# Minibinder variants against gas vesicle protein G

The target was gas vesicle protein G from Streptomyces sp., or possibly one domain of it.

Target sequence: MGLLGELLLLPAAPLRGTAWVLRQVVAEAERQYYDPAAVQRELARLNELLEAGEIDEEEFDRREDELLDRLEKGPRQS

Starting 83-residue minibinder: SLERELRALERRIDDLIGIVTNLYRQVNAAQDELAAVPPGSEAARALRARIASLEDQILDVIAQIRETVRARREVIRAIKANQ

The target's site was mostly helical. It included nonpolar residues such as P36, V39, L43, L68 and L71, an acidic stretch from E57 to E72, and a loop holding P75.

All structures and binding outcomes described here were computed, not measured. Each trial modified the best design so far, called the reference, and was compared with it.

## Trial 1: A30->S

A30, in the binder's first helix, had no stable contact with the target. When A30->S was tried, predicted binding held steady, and the reference stayed. Serine made no lasting contact either, which probably explains the tie.

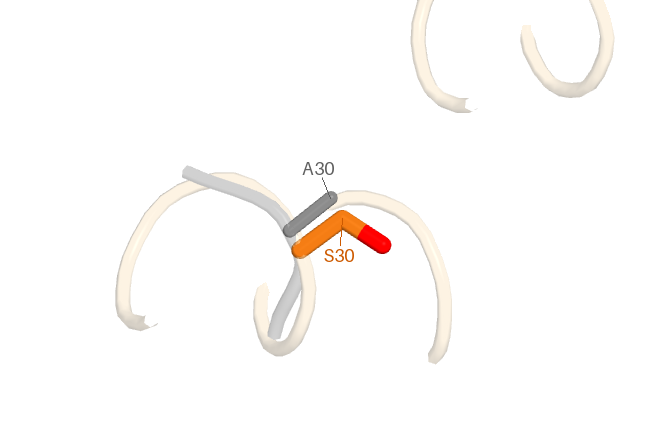
The A30->S position, with no target residue near enough to draw; close-ups show old side chains gray, new ones orange and target residues blue. These views use one predicted model apiece and draw its polar contacts as dashes; the text follows the consensus of the predictions, so the two can differ.

## Trial 2: N28->V + Q31->K + R73->K

Binder N28 and Q31 lacked steady contacts, while R73, in the second helix, formed salt bridges with target D61, E64 and D65. The replacements yielded a binder predicted to grip far less firmly, and were dropped. No reliable binding arrangement emerged. Lysine may be unable to span those carboxylates as arginine's broad guanidinium group can, but its effect was not isolated.

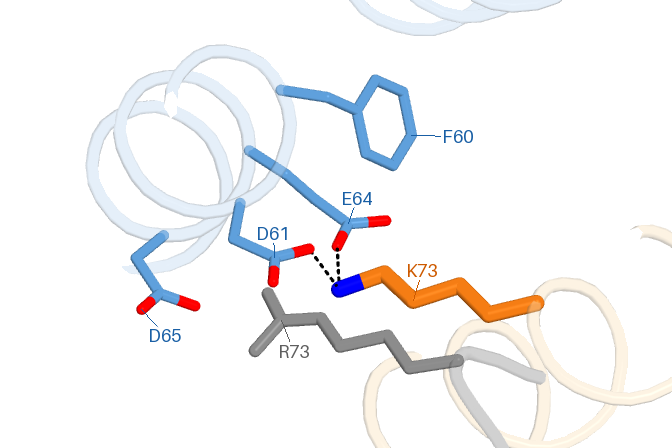
R73->K beside target F60, D61, E64 and D65.

## Trial 3: I17->F

Binder I17, in the first helix, rested against target Q40. Upon I17->F, the modelled complex probably formed less readily, so the reference stood. The ring reached target P36, V39, Q40, L43 and L71, but binder D14 lost a backbone hydrogen bond to Q40, and V20 and T21 lost their earlier packing. Disturbing these neighbours may have offset the gain.

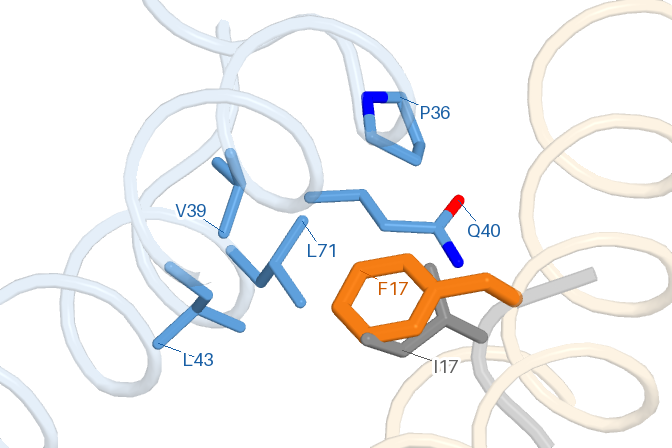
I17->F among target P36, V39, Q40, L43 and L71.

## Trial 4: Y24->F

Binder Y24, in the first helix, lay against target P36, G74 and P75 and hydrogen-bonded to the backbone of L71 and E72. The replacement seemed to hurt predicted binding greatly and was discarded. Phenylalanine touched target P36, L71 and P75 but had no hydroxyl, suggesting that polar anchoring of the ring mattered.

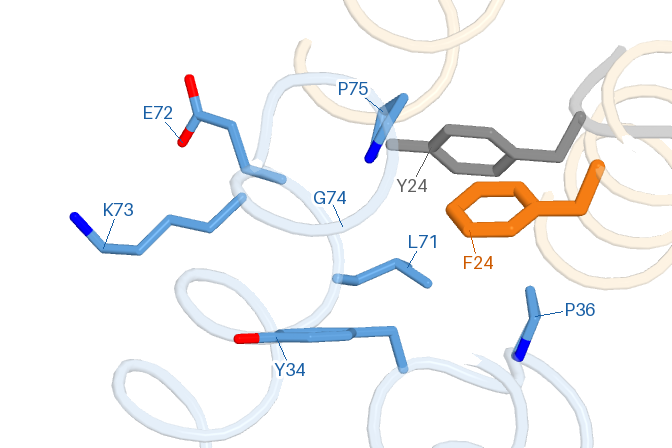
Y24->F near target P36, L71, E72, G74 and P75.

## Trial 5: N28->Q + R73->H + R77->K

Binder N28 had no steady partner, R73 bridged target D61, E64 and D65, and R77 grazed E57. With these replacements in place, predicted binding was far weaker, and none was kept. The binder could not be placed with confidence. Histidine, shorter and mostly neutral, plausibly failed to replace R73's salt bridges, though the other replacements may have contributed.

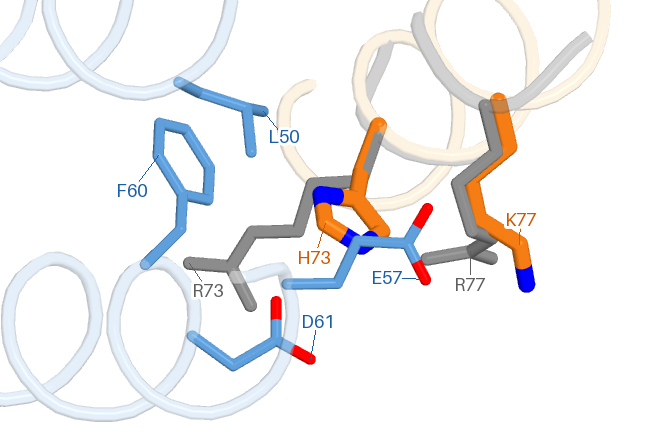
R73->H + R77->K near target L50, E57, F60 and D61, with the old binder laid onto the new pose.

## Trial 6: I17->F + V27->R + I76->T

Binder I17 touched target Q40, V27 had no lasting contact, and I76 brushed E57. When this combination was tried, modelled binding stayed level, leaving the reference unchanged. F17 again covered the nonpolar patch, R27 hydrogen-bonded to the backbone of target G74, and T76 remained peripheral. The new bond may have balanced a cost of F17.

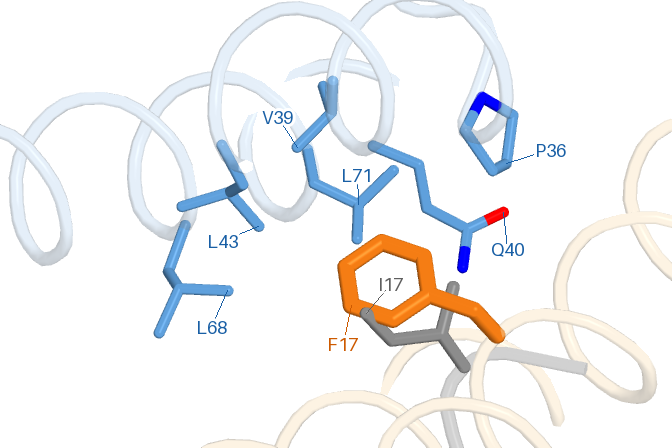
I17->F among target P36, V39, Q40, L43, L68 and L71.

## Trial 7: I17->F + V27->R + K80->R

Binder I17 met target Q40, V27 lacked a partner, and K80, late in the second helix, paired with target E57. This set yielded a binder predicted to grip slightly more firmly, which became the reference. F17 and R27 behaved as in trial 6, while R80 kept the salt bridge and reached target L50. Binder D32 also paired with target R31. Arginine's reach may have helped at position 80, but no single replacement could be credited.

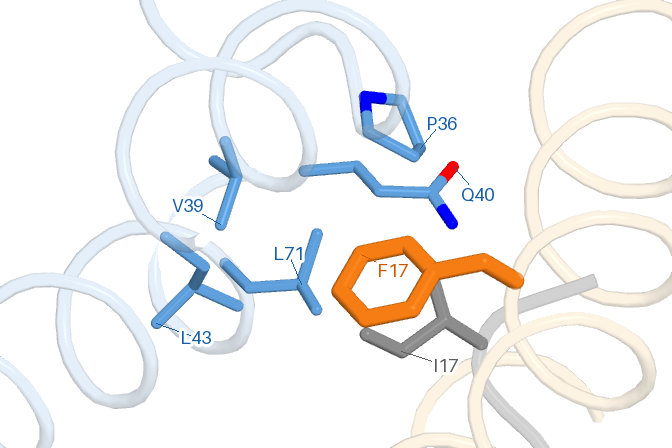
I17->F with target P36, V39, Q40, L43 and L71.

## Trial 8: I62->A

Binder I62, in the second helix, pressed against target L71 and E72. Upon I62->A, the complex was predicted to form more readily, and alanine was carried forward. A62 touched only L71, but binder L59 gained contact with target E72, I65 with L71, and Y24 with Y34. Removing a branched side chain probably let the surrounding surfaces settle together.

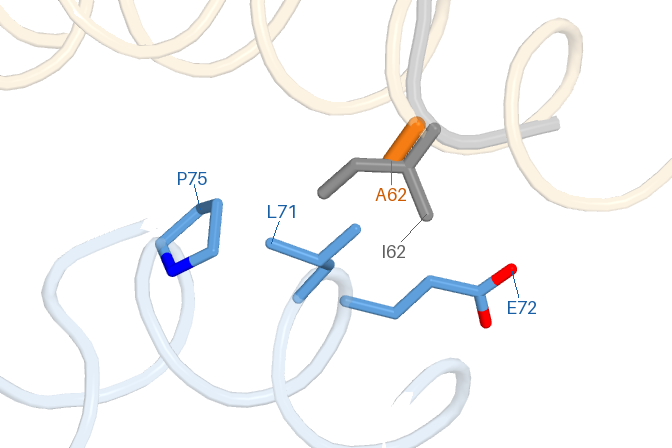
I62->A beside target L71, E72 and P75.

## Trial 9: I58->M

Binder I58, a helical turn from position 62, leaned on target P75. The replacement seemed to help predicted binding and joined the reference. Methionine kept that contact, perhaps fitting the proline better through its flexibility. Binder Y24 also traded its hydrogen bond to the backbone of target L71 for one to R31, so the benefit may have been indirect.

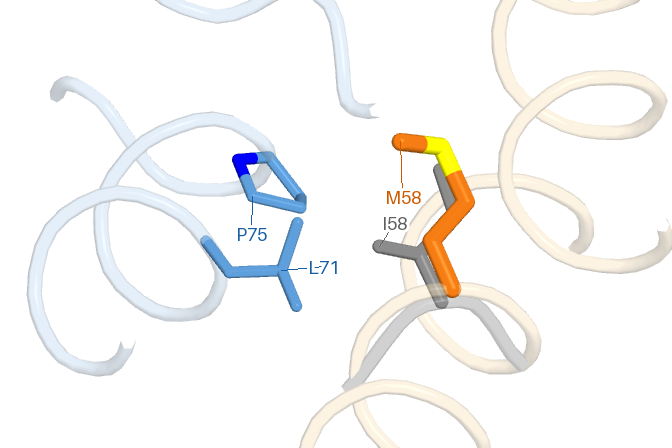
I58->M beside target L71 and P75.

## Trial 10: R77->H

Binder R77 now formed salt bridges with target E57 and D61. With R77->H in place, predicted binding was about the same, and arginine stayed. Histidine hydrogen-bonded to the same acids, apparently an adequate substitute.

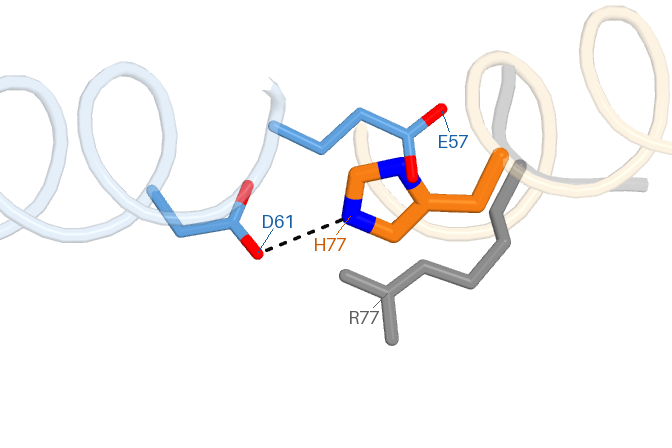
R77->H facing target E57 and D61.

## Trial 11: R4->E + R45->K + R70->E

Binder R4 and R45 had no stable target contacts, whereas R70 paired with target D65. When these replacements were tried, computed binding held steady, and they were not adopted. None of the new residues engaged the target steadily, suggesting that R70's salt bridge was dispensable.

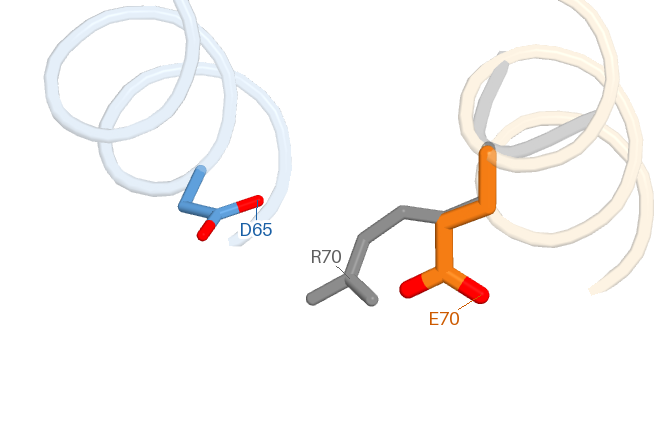
R70->E near target D65.

## Trial 12: R70->E

Binder R70, the partner of target D65, was next replaced alone. This yielded a binder expected to grip about as firmly, so the reference remained. Glutamate sat near the like-charged D65, but binder R66 gained a salt bridge to that acid, possibly compensating.

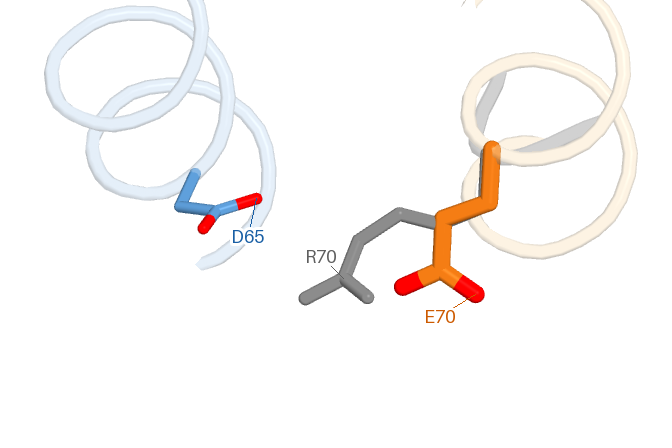
R70->E alongside target D65.

## Trial 13: N28->V

Binder N28 now lay against target R31, sharing a backbone hydrogen bond with it. Upon N28->V, the modelled complex formed about as readily, and asparagine was retained. Valine preserved the packing without the bond, which therefore seemed to contribute little.

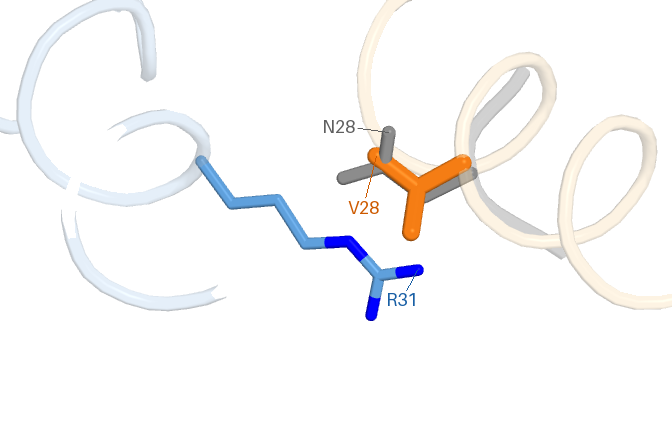
N28->V next to target R31.

## Trial 14: Y24->K

Binder Y24 now nestled against target R31, Y34, D35 and P36, hydrogen-bonding to R31's backbone. The replacement seemed to hurt predicted binding slightly and was dropped. Lysine kept P36 and formed a salt bridge with D35, perhaps partly repaying the loss of ring and hydroxyl. Because the reference had changed since trial 4, this did not rank lysine against phenylalanine.

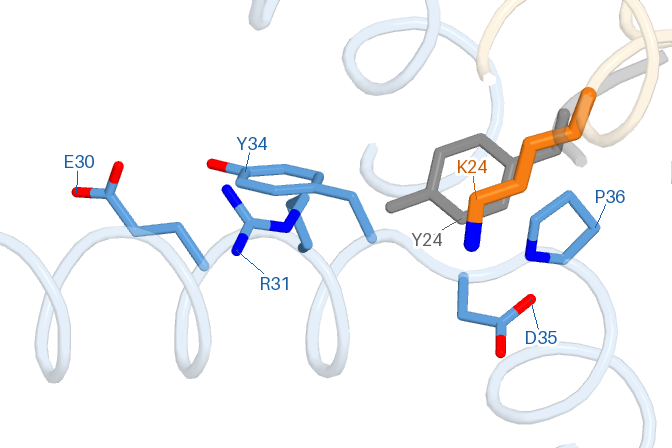
Y24->K among target E30, R31, Y34, D35 and P36.

## Trial 15: E55->Q + A63->K + R72->L

In the binder's second helix, E55 touched target P75, A63 skimmed E72, and R72 hydrogen-bonded to N47. With these replacements in place, predicted binding roughly matched the reference, which stayed. Q55 added a hydrogen bond to P75's backbone, K63 remained marginal, and L72 lost N47. These changes may have been minor or cancelled out.

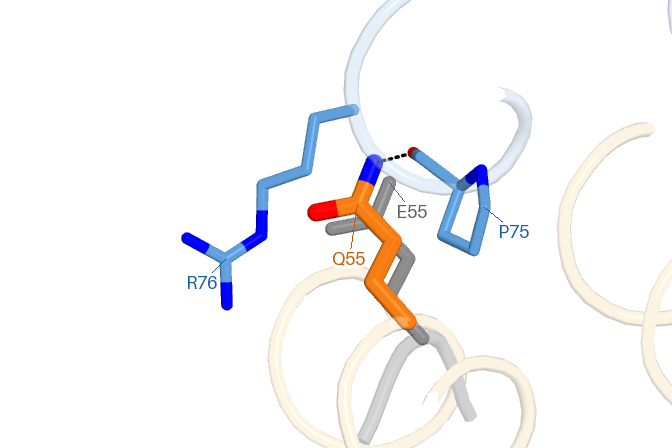
E55->Q beside target P75 and R76.

## Trial 16: D32->E

Binder D32, in the first helix, formed a salt bridge with target R31. When D32->E was tried, modelled binding held level, and aspartate stayed. The longer glutamate lost R31, as did binder N28 and Q31, suggesting that these polar-edge contacts were optional.

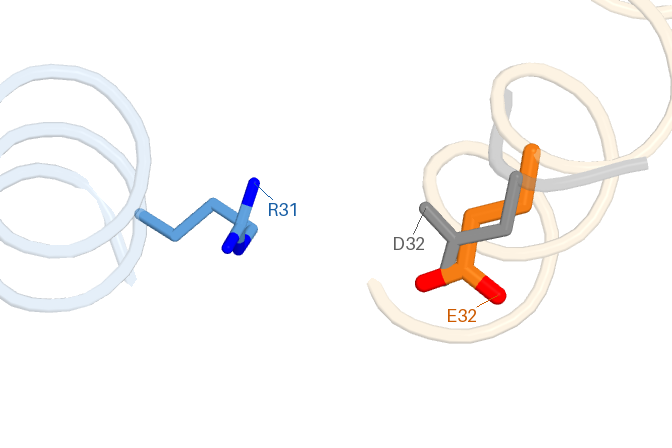
D32->E near target R31.

## Trial 17: L54->N + E55->N + E74->A

Binder L54 and E74 lacked steady contacts, and E55 rested on target P75. The set yielded a binder predicted to grip about as firmly, and was not kept. N55 still touched P75 and hydrogen-bonded to target S78. The contacts did not explain why that bond brought no gain.

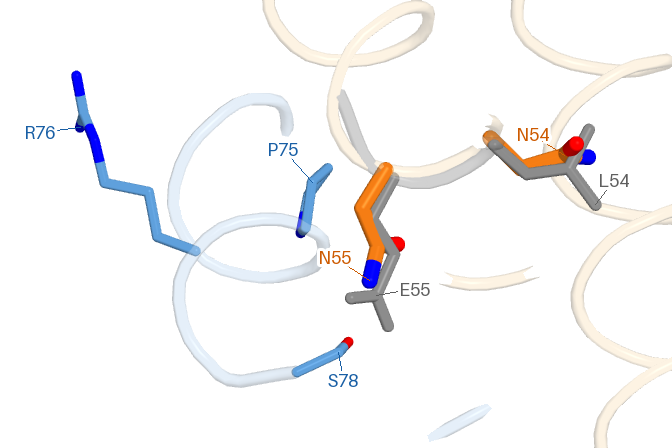
E55->N + L54->N near target P75, R76 and S78.

## The final design

The best design was the reference from trial 9, carrying I17->F + V27->R + I58->M + I62->A + K80->R. Its predicted binding was far better than the start's, and its interface was modelled with confidence.

Final sequence: SLERELRALERRIDDLFGIVTNLYRQRNAAQDELAAVPPGSEAARALRARIASLEDQMLDVAAQIRETVRARREVIRAIRANQ

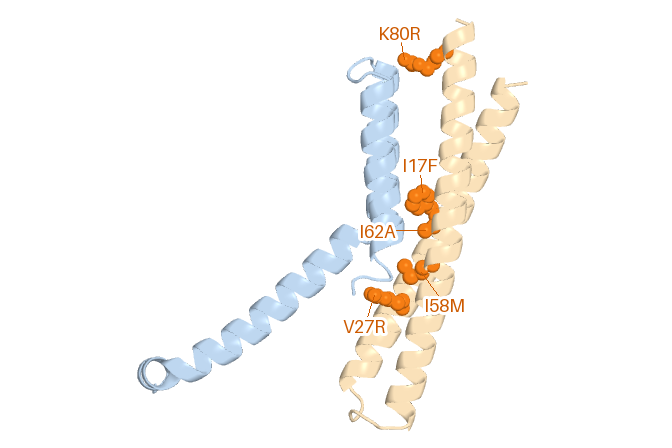
The whole final complex, with the target pale blue, the binder pale orange and side chains that differ from the start as orange spheres.

## What this target wants from a binder

Near target L71 and P75, the predictions favored fit over bulk: a small alanine at binder position 62 and a flexible methionine at 58 each helped as single replacements. At binder position 24 they favored tyrosine, which offers both a ring and a hydroxyl. Binder F17 covered the nonpolar patch around target V39, but came out ahead only alongside R27 and R80.

Along the target's acidic stretch, the favored design presented arginines, notably binder R66, R73 and R80. Position 77 tolerated histidine and position 70 even a charge reversal, so not every salt bridge was needed. Extra polar contacts from binder position 55 brought no evident gain.

The predictions argued against adding F17 alone, removing Y24's hydroxyl, and probably replacing R73. Both variants lacking that arginine fared far worse in the models, although each carried other replacements.